# Mutations in an antibody Fv against a Pseudomonas syringae sporulation repeat-containing protein

The target was a sporulation repeat-containing protein from the Pseudomonas syringae group.

Target sequence: MDANGLSISWSVQLASMSNRANADNLQKTLRTQGYNAYIRTADGVNRVFVGPLIERAEADRLRDQLDKQQKLKGIVVRFQPERG

Starting Fv, with VH and VL each numbered sequentially: VH: QVQLQQSDAELVKPGASVKISCKASGYTLSEFIIHWVKQKPEQGLEWIGYILTGDGSTKYNEKFKGKATLTADKSSSTAYMQLNSLTSEDSAVYFCKMLHPSYWGQGTTLTVSS VL: DIVMTQSQKFMSTSLGNRVSVTCKASQNVGNFVAWFQQKPGQSPKTLIYSTDLRASGVPDRFTGSGSGTDFTLTINNVQSEDLAEYFCQQSNNGILTFGGGTKLEIK

Folding the sequences together gives this model.
Amino acid sequence: MDANGLSISWSVQLASMSNRANADNLQKTLRTQGYNAYIRTADGVNRVFVGPLIERAEADRLRDQLDKQQKLKGIVVRFQPERG
Amino acid sequence: QVQLQQSDAELVKPGASVKISCKASGYTLSEFIIHWVKQKPEQGLEWIGYILTGDGSTKYNEKFKGKATLTADKSSSTAYMQLNSLTSEDSAVYFCKMLHPSYWGQGTTLTVSS
Amino acid sequence: DIVMTQSQKFMSTSLGNRVSVTCKASQNVGNFVAWFQQKPGQSPKTLIYSTDLRASGVPDRFTGSGSGTDFTLTINNVQSEDLAEYFCQQSNNGILTFGGGTKLEIK
């Protein structure tokens, strides 16, 4: 549904960290739990995400579960594909 | 949308090796986790291992160490599983999958026959 | 190894009924349990992950519950297209093990 014909999808942004090693550690923990976790770095900030998910409602439920069960407060954001 | 596309079915002789591919198409992240699963008729599903496509790190089910070798090509978003020293016990359907989000490949049927 | 046991290999029900498929883990697996549907000749399809989270496109008549070692997939208002085999899976510590499956028949 975007201008390029790709479906809109959603990720949960879990953390913004200046220390890359801390972001890497969180990513590793999430991956051990089975999540597809990725990092986007811009302006000295490393943001850790889980996703993407096709349905917004699924992302909302995942955000809530991560907060409740792991104390990882997140926000649901639109997934931004990598660009060259 | 996102698809895990596996290579075609294989018919091979005992003792040979085979390399099965799993390409993530429509997926723009460069790093992801691919799990491999074996299914024989009436015997259910067995986990083989996983690979992180970013750095190539792996984890294996002990039962498949020496039998399976997992590799990845990050630039083509493709994971591979090589199966060695094939016997009739290796005849099965092999799946690649992601967990979160959950996608399954279509399966690759391997037939080991003399 | 963590063993996932589905004690009922075969279940029979009627259209519109409610059925529950159970899965018991040999040790605590937290909430890291998923449920798959597999129809003959097809790849598995994920219904539920993380015990109670429905995957995209899965009807809300499928629900998951449980904790620790005891997990349940509940199918409300069973439809003819629900004729399939159902598997549980645990993914605690990154290792996957699967239940032996439960075949649902609709009479």

All structures were computed, and the effect of each mutation was inferred from the predicted interface rather than measured.

## VH L52R

VH L52, in CDR-H2, lay against target R31. The arginine mutant ranked lower than the starting Fv, which remained the parent sequence. It could not be placed reliably, but repulsion between the two arginines was a plausible cause.

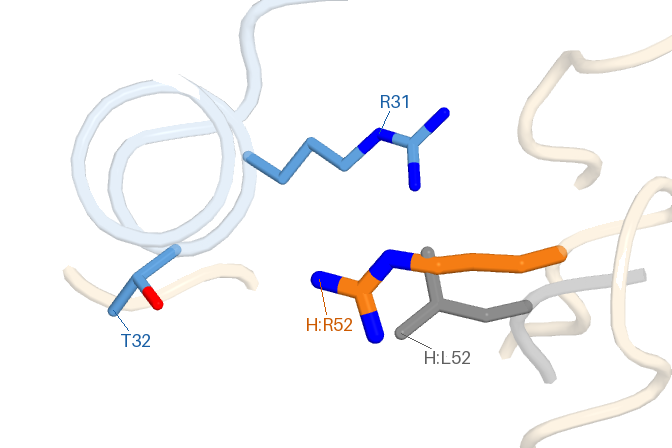
VH L52R near target R31 and T32, with the old side chain in gray, the new one in orange and target residues in blue. The close-ups each come from a single predicted structure, whose polar contacts are dashed; the text follows the consensus of the predictions, so the two can differ.

## VH S30Y

VH S30, in CDR-H1, only grazed target E82. Tyrosine was predicted to be neutral and was not kept. Its ring rested on target E82 and G84, at the end of the chain, where extra contact apparently added little.

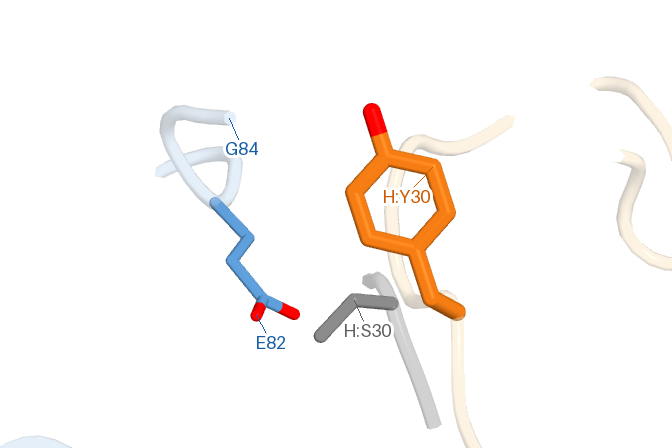
VH S30Y with target E82 and G84.

## VH L29K and VL S91Q

VH L29 (CDR-H1) packed against target Y38 and F79, while VL S91 (CDR-L3) scarcely reached target T32. The double mutation was predicted to be tolerated, and the parent sequence was retained. No dependable pose emerged to explain the result.

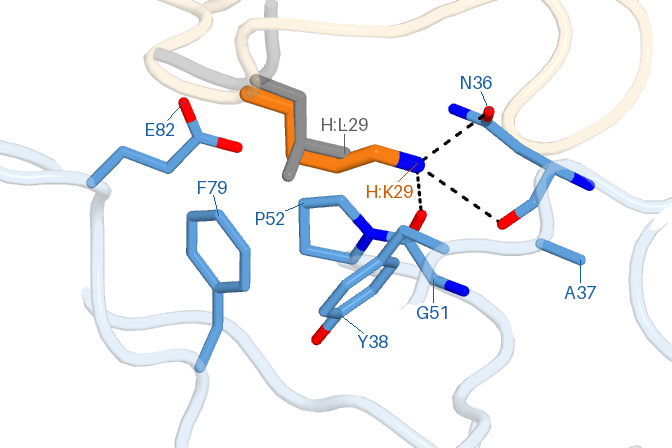
VH L29K among target residues including Y38, F79 and E82.

## VH S30D

Aspartate replaced VH S30, at the fringe of target E82. This mutant ranked level with the parent sequence and was set aside. It brought two negative charges close together, perhaps at little cost because the target's tail could move away.

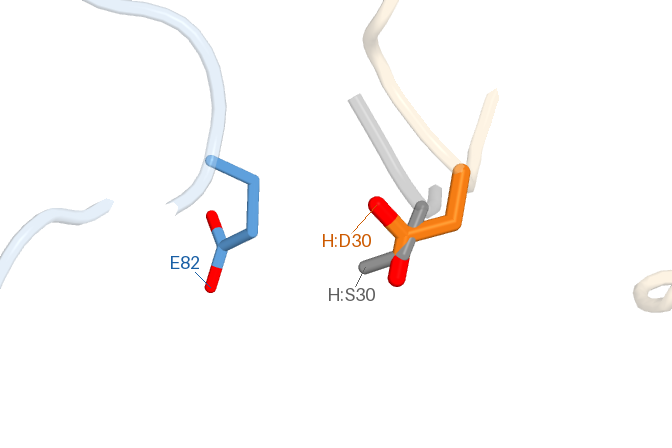
VH S30D beside target E82.

## VH I33N and VL S91I

VH I33 (CDR-H1) rested on target R31, and VL S91 made marginal contact with target T32. Together the mutations gave a large predicted gain, and both entered the parent sequence. VL I91 packed against target T32, Q33 and G34, whereas VH N33 only brushed target R31 and VH E31 lost its salt bridge to that arginine. Better nonpolar filling around VL 91 was a likely reason, although neither mutation was tested alone.

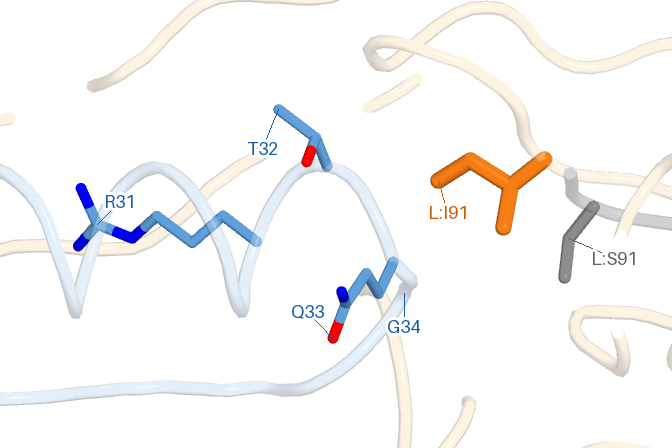
VL S91I with target R31, T32, Q33 and G34.

## VL N31F

VL N31, in CDR-L1, formed a hydrogen bond with target Q69. Phenylalanine was predicted to be beneficial and was carried forward. The ring lay across target Q65, Q69 and Q70, suggesting that these helical glutamines suited a broad packing surface better than a single polar bond. The salt bridge from VH E31 to target R31 also returned.

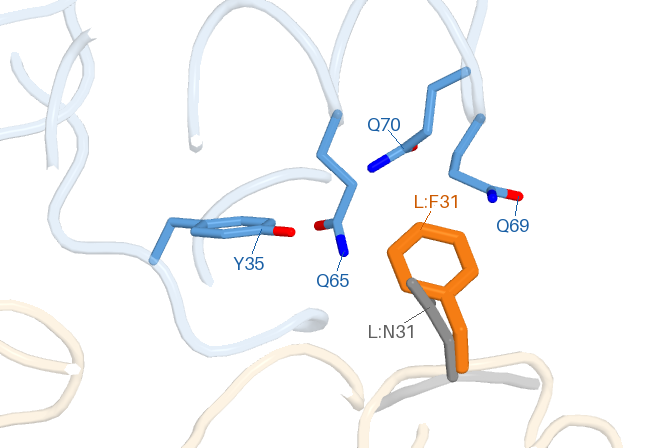
VL N31F with target Y35, Q65, Q69 and Q70.

## VL F32Y

The neighboring VL F32 sat against target Q33. The predicted effect of tyrosine was strongly negative, and phenylalanine stayed. The added hydroxyl may have been hard to accommodate, but the mutant's pose was too uncertain to show this.

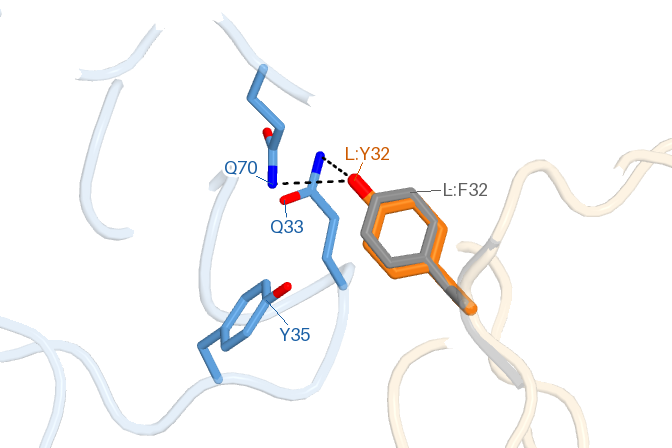
VL F32Y near target Q33, Y35 and Q70.

## VH L99I and VL F31N

VH L99 (CDR-H3) contacted target G34, and VL F31 covered target Q65, Q69 and Q70. The mutant ranked far lower and was discarded. VH I99 still touched target G34, while VL N31 bonded to and packed against target Q69 alone; the contacts of VL S56 also changed. Undoing the favorable VL N31F probably contributed, though the share of VH L99I was unresolved.

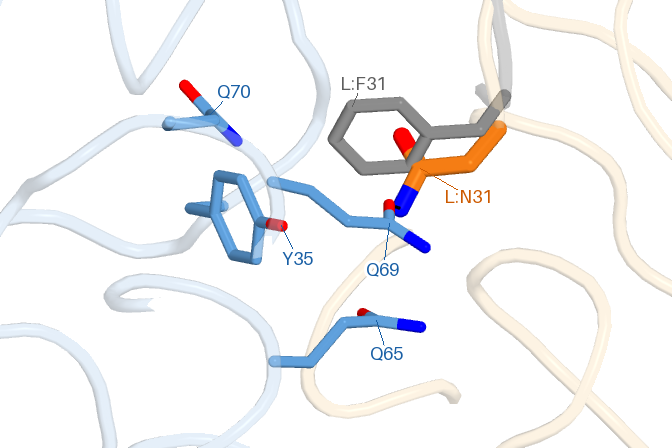
VL F31N with target Y35, Q65, Q69 and Q70.

## VL L53K

VL L53, in CDR-L2, nestled against R61, L62 and Q65 on a target helix. Lysine was predicted to be highly damaging and was rejected. No reliable pose was obtained, but a positive charge would be expected to fit poorly beside a leucine and an arginine.

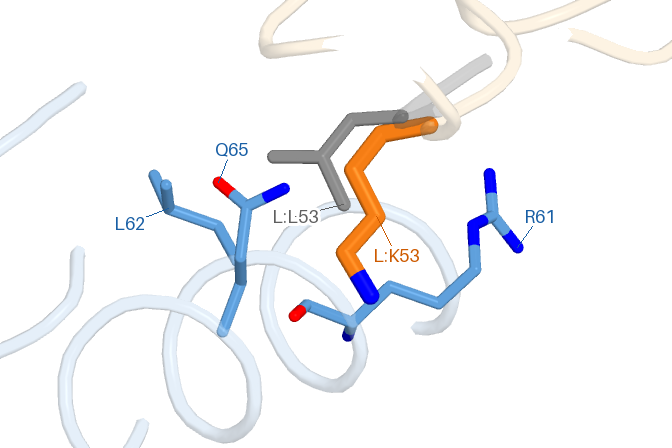
VL L53K laid onto the parent's pose, with target R61, L62 and Q65.

## VL Y49H

The framework residue VL Y49 both packed against and hydrogen-bonded to target E58. Histidine brought a large predicted loss and was not adopted. It kept the hydrogen bond but not the packing, and bonds from VL S50 to target Y35 and from the VH S30 backbone to target E82 disappeared. The larger tyrosine ring therefore seemed to matter beyond its hydrogen bond.

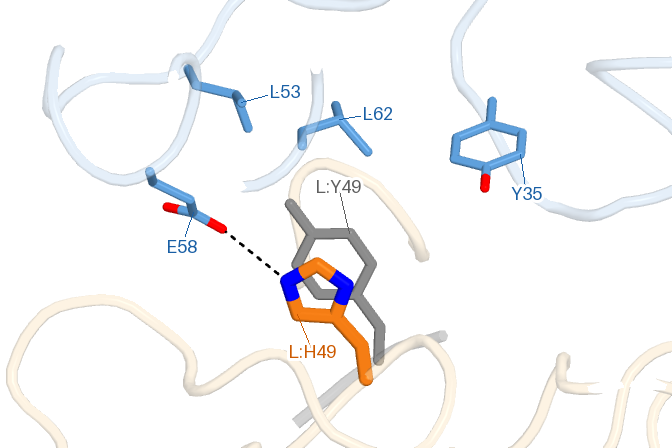
VL Y49H with target Y35, L53, E58 and L62.

## VL L53A

VL L53, still against target R61, L62 and Q65, was shortened to alanine. The mutation was predicted to be strongly deleterious, so leucine remained. The mutant's placement was uncertain, but the alanine and lysine results together suggested a need for nonpolar bulk here.

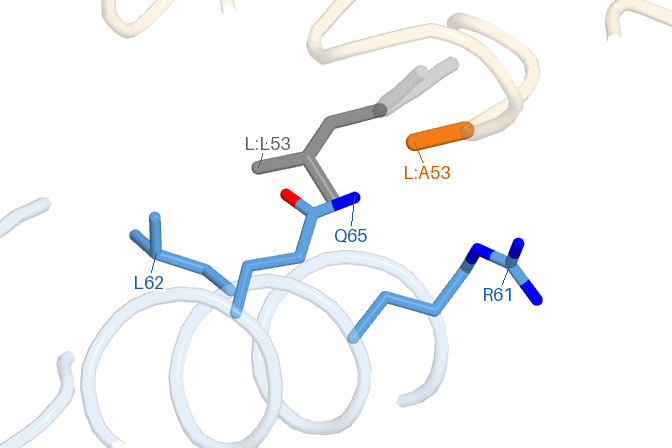
VL L53A with target R61, L62 and Q65.

## VH L99A

VH L99 leaned on G34 in a target loop. Alanine was predicted to be advantageous and joined the parent sequence. VH A99 packed against target N36, and VL Y49 gained contact with target Y35. A small side chain may have let this loop settle closer than leucine or isoleucine allowed.

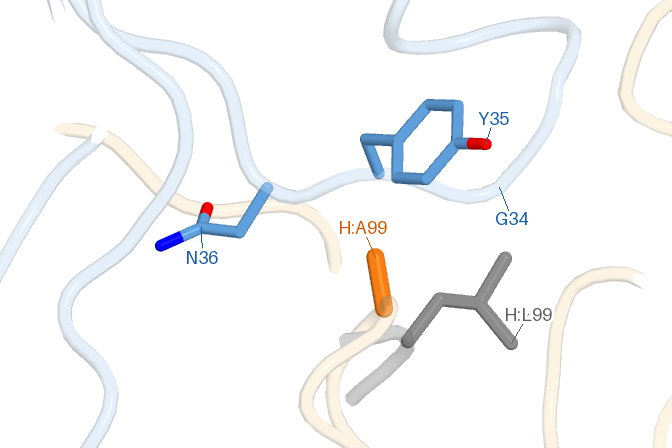
VH L99A with target G34, Y35 and N36.

## VL Y49S

VL Y49 now touched target Y35 and E58 and retained its hydrogen bond to the latter. With serine there, the design ranked far lower and was dropped. VL S49 made no persistent target contact, and VL F31 lost its packing on target Q65, among other rearrangements. As with histidine, a smaller residue seemed unable to fill the site.

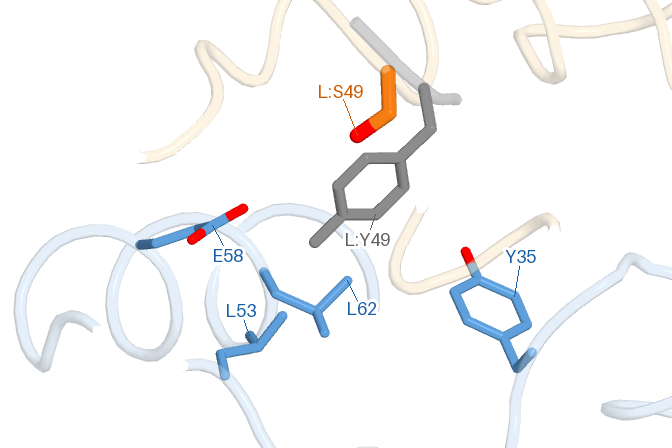
VL Y49S with target Y35, L53, E58 and L62.

## VH L52F

VH L52 packed against target R31. The predicted effect of phenylalanine was positive, and this mutant became the parent sequence. The ring kept the same partner, plausibly offering the arginine a cation–π interaction that neither leucine nor arginine could. In CDR-H1, VH Y27 gained a hydrogen bond to target N36, and VH T28 and L29 reached target P81 and E82, respectively. Packing of VH Y27 on target F79 and of VH Y103 on target I54 was lost.

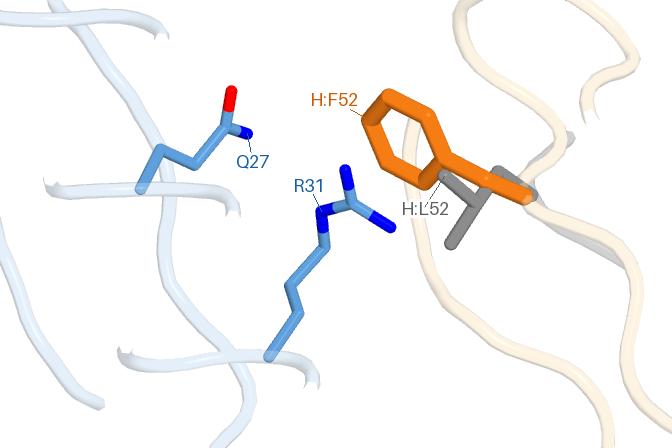
VH L52F with target Q27 and R31.

## VH Y50T

VH Y50, in CDR-H2, made only glancing contact with target R31 and T32. Threonine was predicted to be neutral, leaving the parent sequence unchanged. It had no stable target contact; VH N33 lost a hydrogen bond to target R31, while VL F32 gained packing on target Y35. Either these changes offset each other or the tyrosine had contributed little.

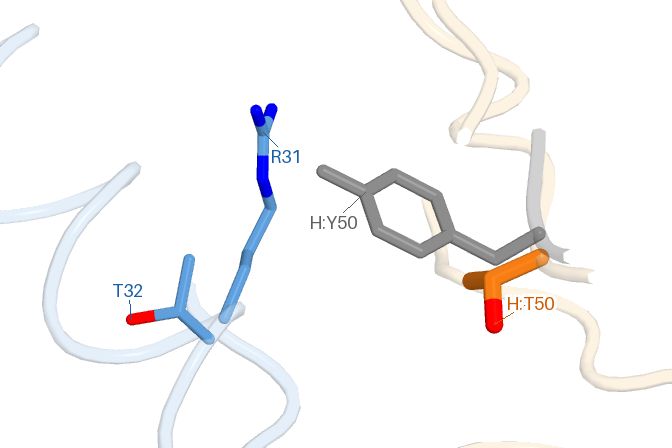
VH Y50T near target R31 and T32.

## VH F52V and VL I91T

VH F52 lay on target R31, and VL I91 spanned target T32, Q33 and G34. The pair of mutations was predicted to be severely damaging, and neither was kept. VH V52 hardly reached target R31, and VL T91 packed only against target Q33. The pose shifted, pairing VH E31 with target R40 but breaking several other CDR-H1 contacts. Reduced packing at either or both mutated sites was the likely cause.

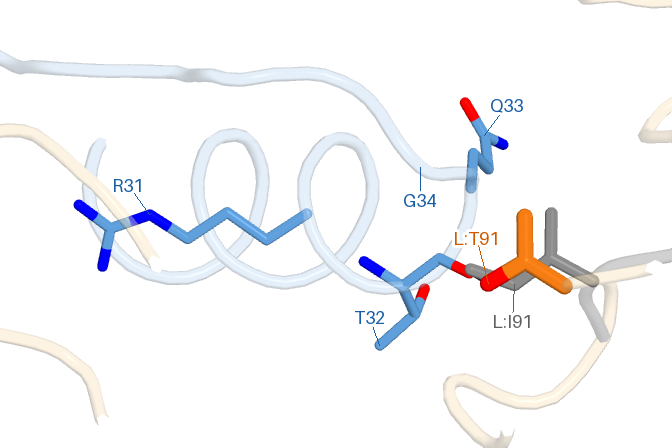
VL I91T with target R31, T32, Q33 and G34.

## VH E31T and VL G94Q

VH E31 (CDR-H1) by now only skimmed target Q27 and N36, while VL G94 (CDR-L3) shared a backbone hydrogen bond with target T32. A large predicted loss followed, and the parent sequence stood. VL Q94 lost that bond, and in a shifted pose the VH T31 backbone bonded to target N36. VH N33 and H35 also gained hydrogen bonds, but VH T28 and L29 lost packing. Glycine may have permitted a loop shape that glutamine could not, although the two mutations were not separated.

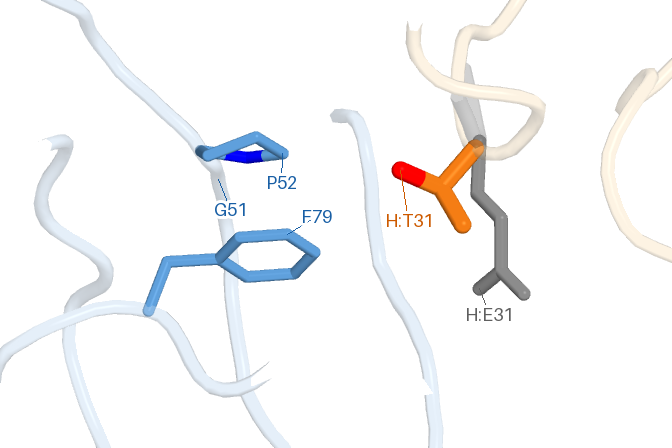
VH E31T, with the parent laid onto the mutant's pose, near target G51, P52 and F79.

## The resulting design

The best design carried VH I33N, L52F and L99A with VL N31F and S91I. It ranked far higher than the starting Fv, and its interface was predicted with confidence.

Final Fv: VH: QVQLQQSDAELVKPGASVKISCKASGYTLSEFNIHWVKQKPEQGLEWIGYIFTGDGSTKYNEKFKGKATLTADKSSSTAYMQLNSLTSEDSAVYFCKMAHPSYWGQGTTLTVSS VL: DIVMTQSQKFMSTSLGNRVSVTCKASQNVGFFVAWFQQKPGQSPKTLIYSTDLRASGVPDRFTGSGSGTDFTLTINNVQSEDLAEYFCQQINNGILTFGGGTKLEIK

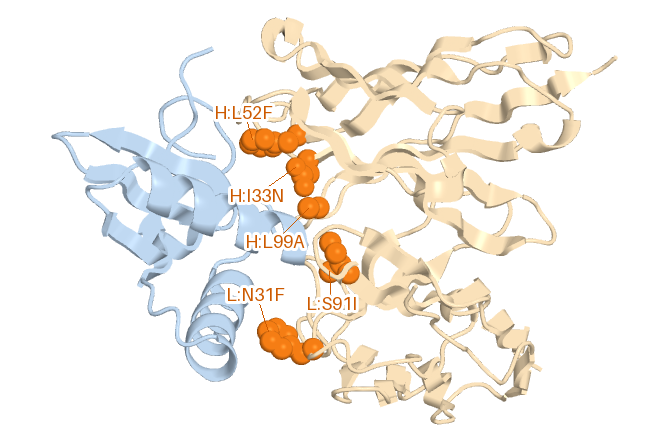
The final complex, with the target in pale blue, the Fv in pale orange and side chains that differ from the start as orange spheres.

## What the predictions favored

Along target R31 to N36, the predictions favored side chains sized to each site: an aromatic ring at VH 52 against the arginine, and a small residue at VH 99 beside the loop. Isoleucine at VL 91 and asparagine at VH 33 were favored as a pair. Backbone hydrogen bonds from VH H100 and VL G94 also held this stretch in the model, and VL 32 strongly preferred phenylalanine to tyrosine.

Along target E58 to Q70, the predictions favored substantial packing despite the many polar residues, with tyrosine at VL 49, leucine at VL 53 and phenylalanine at VL 31. VH 30 and VH 50 tolerated the substitutions tried, without predicted benefit.

The changes to avoid, by these predictions, were positive charge at VH 52 or VL 53 and smaller side chains at VL 49 or VL 53. Shrinking VH 52 and VL 91 together, or combining VH E31T with VL G94Q, was also strongly disfavored.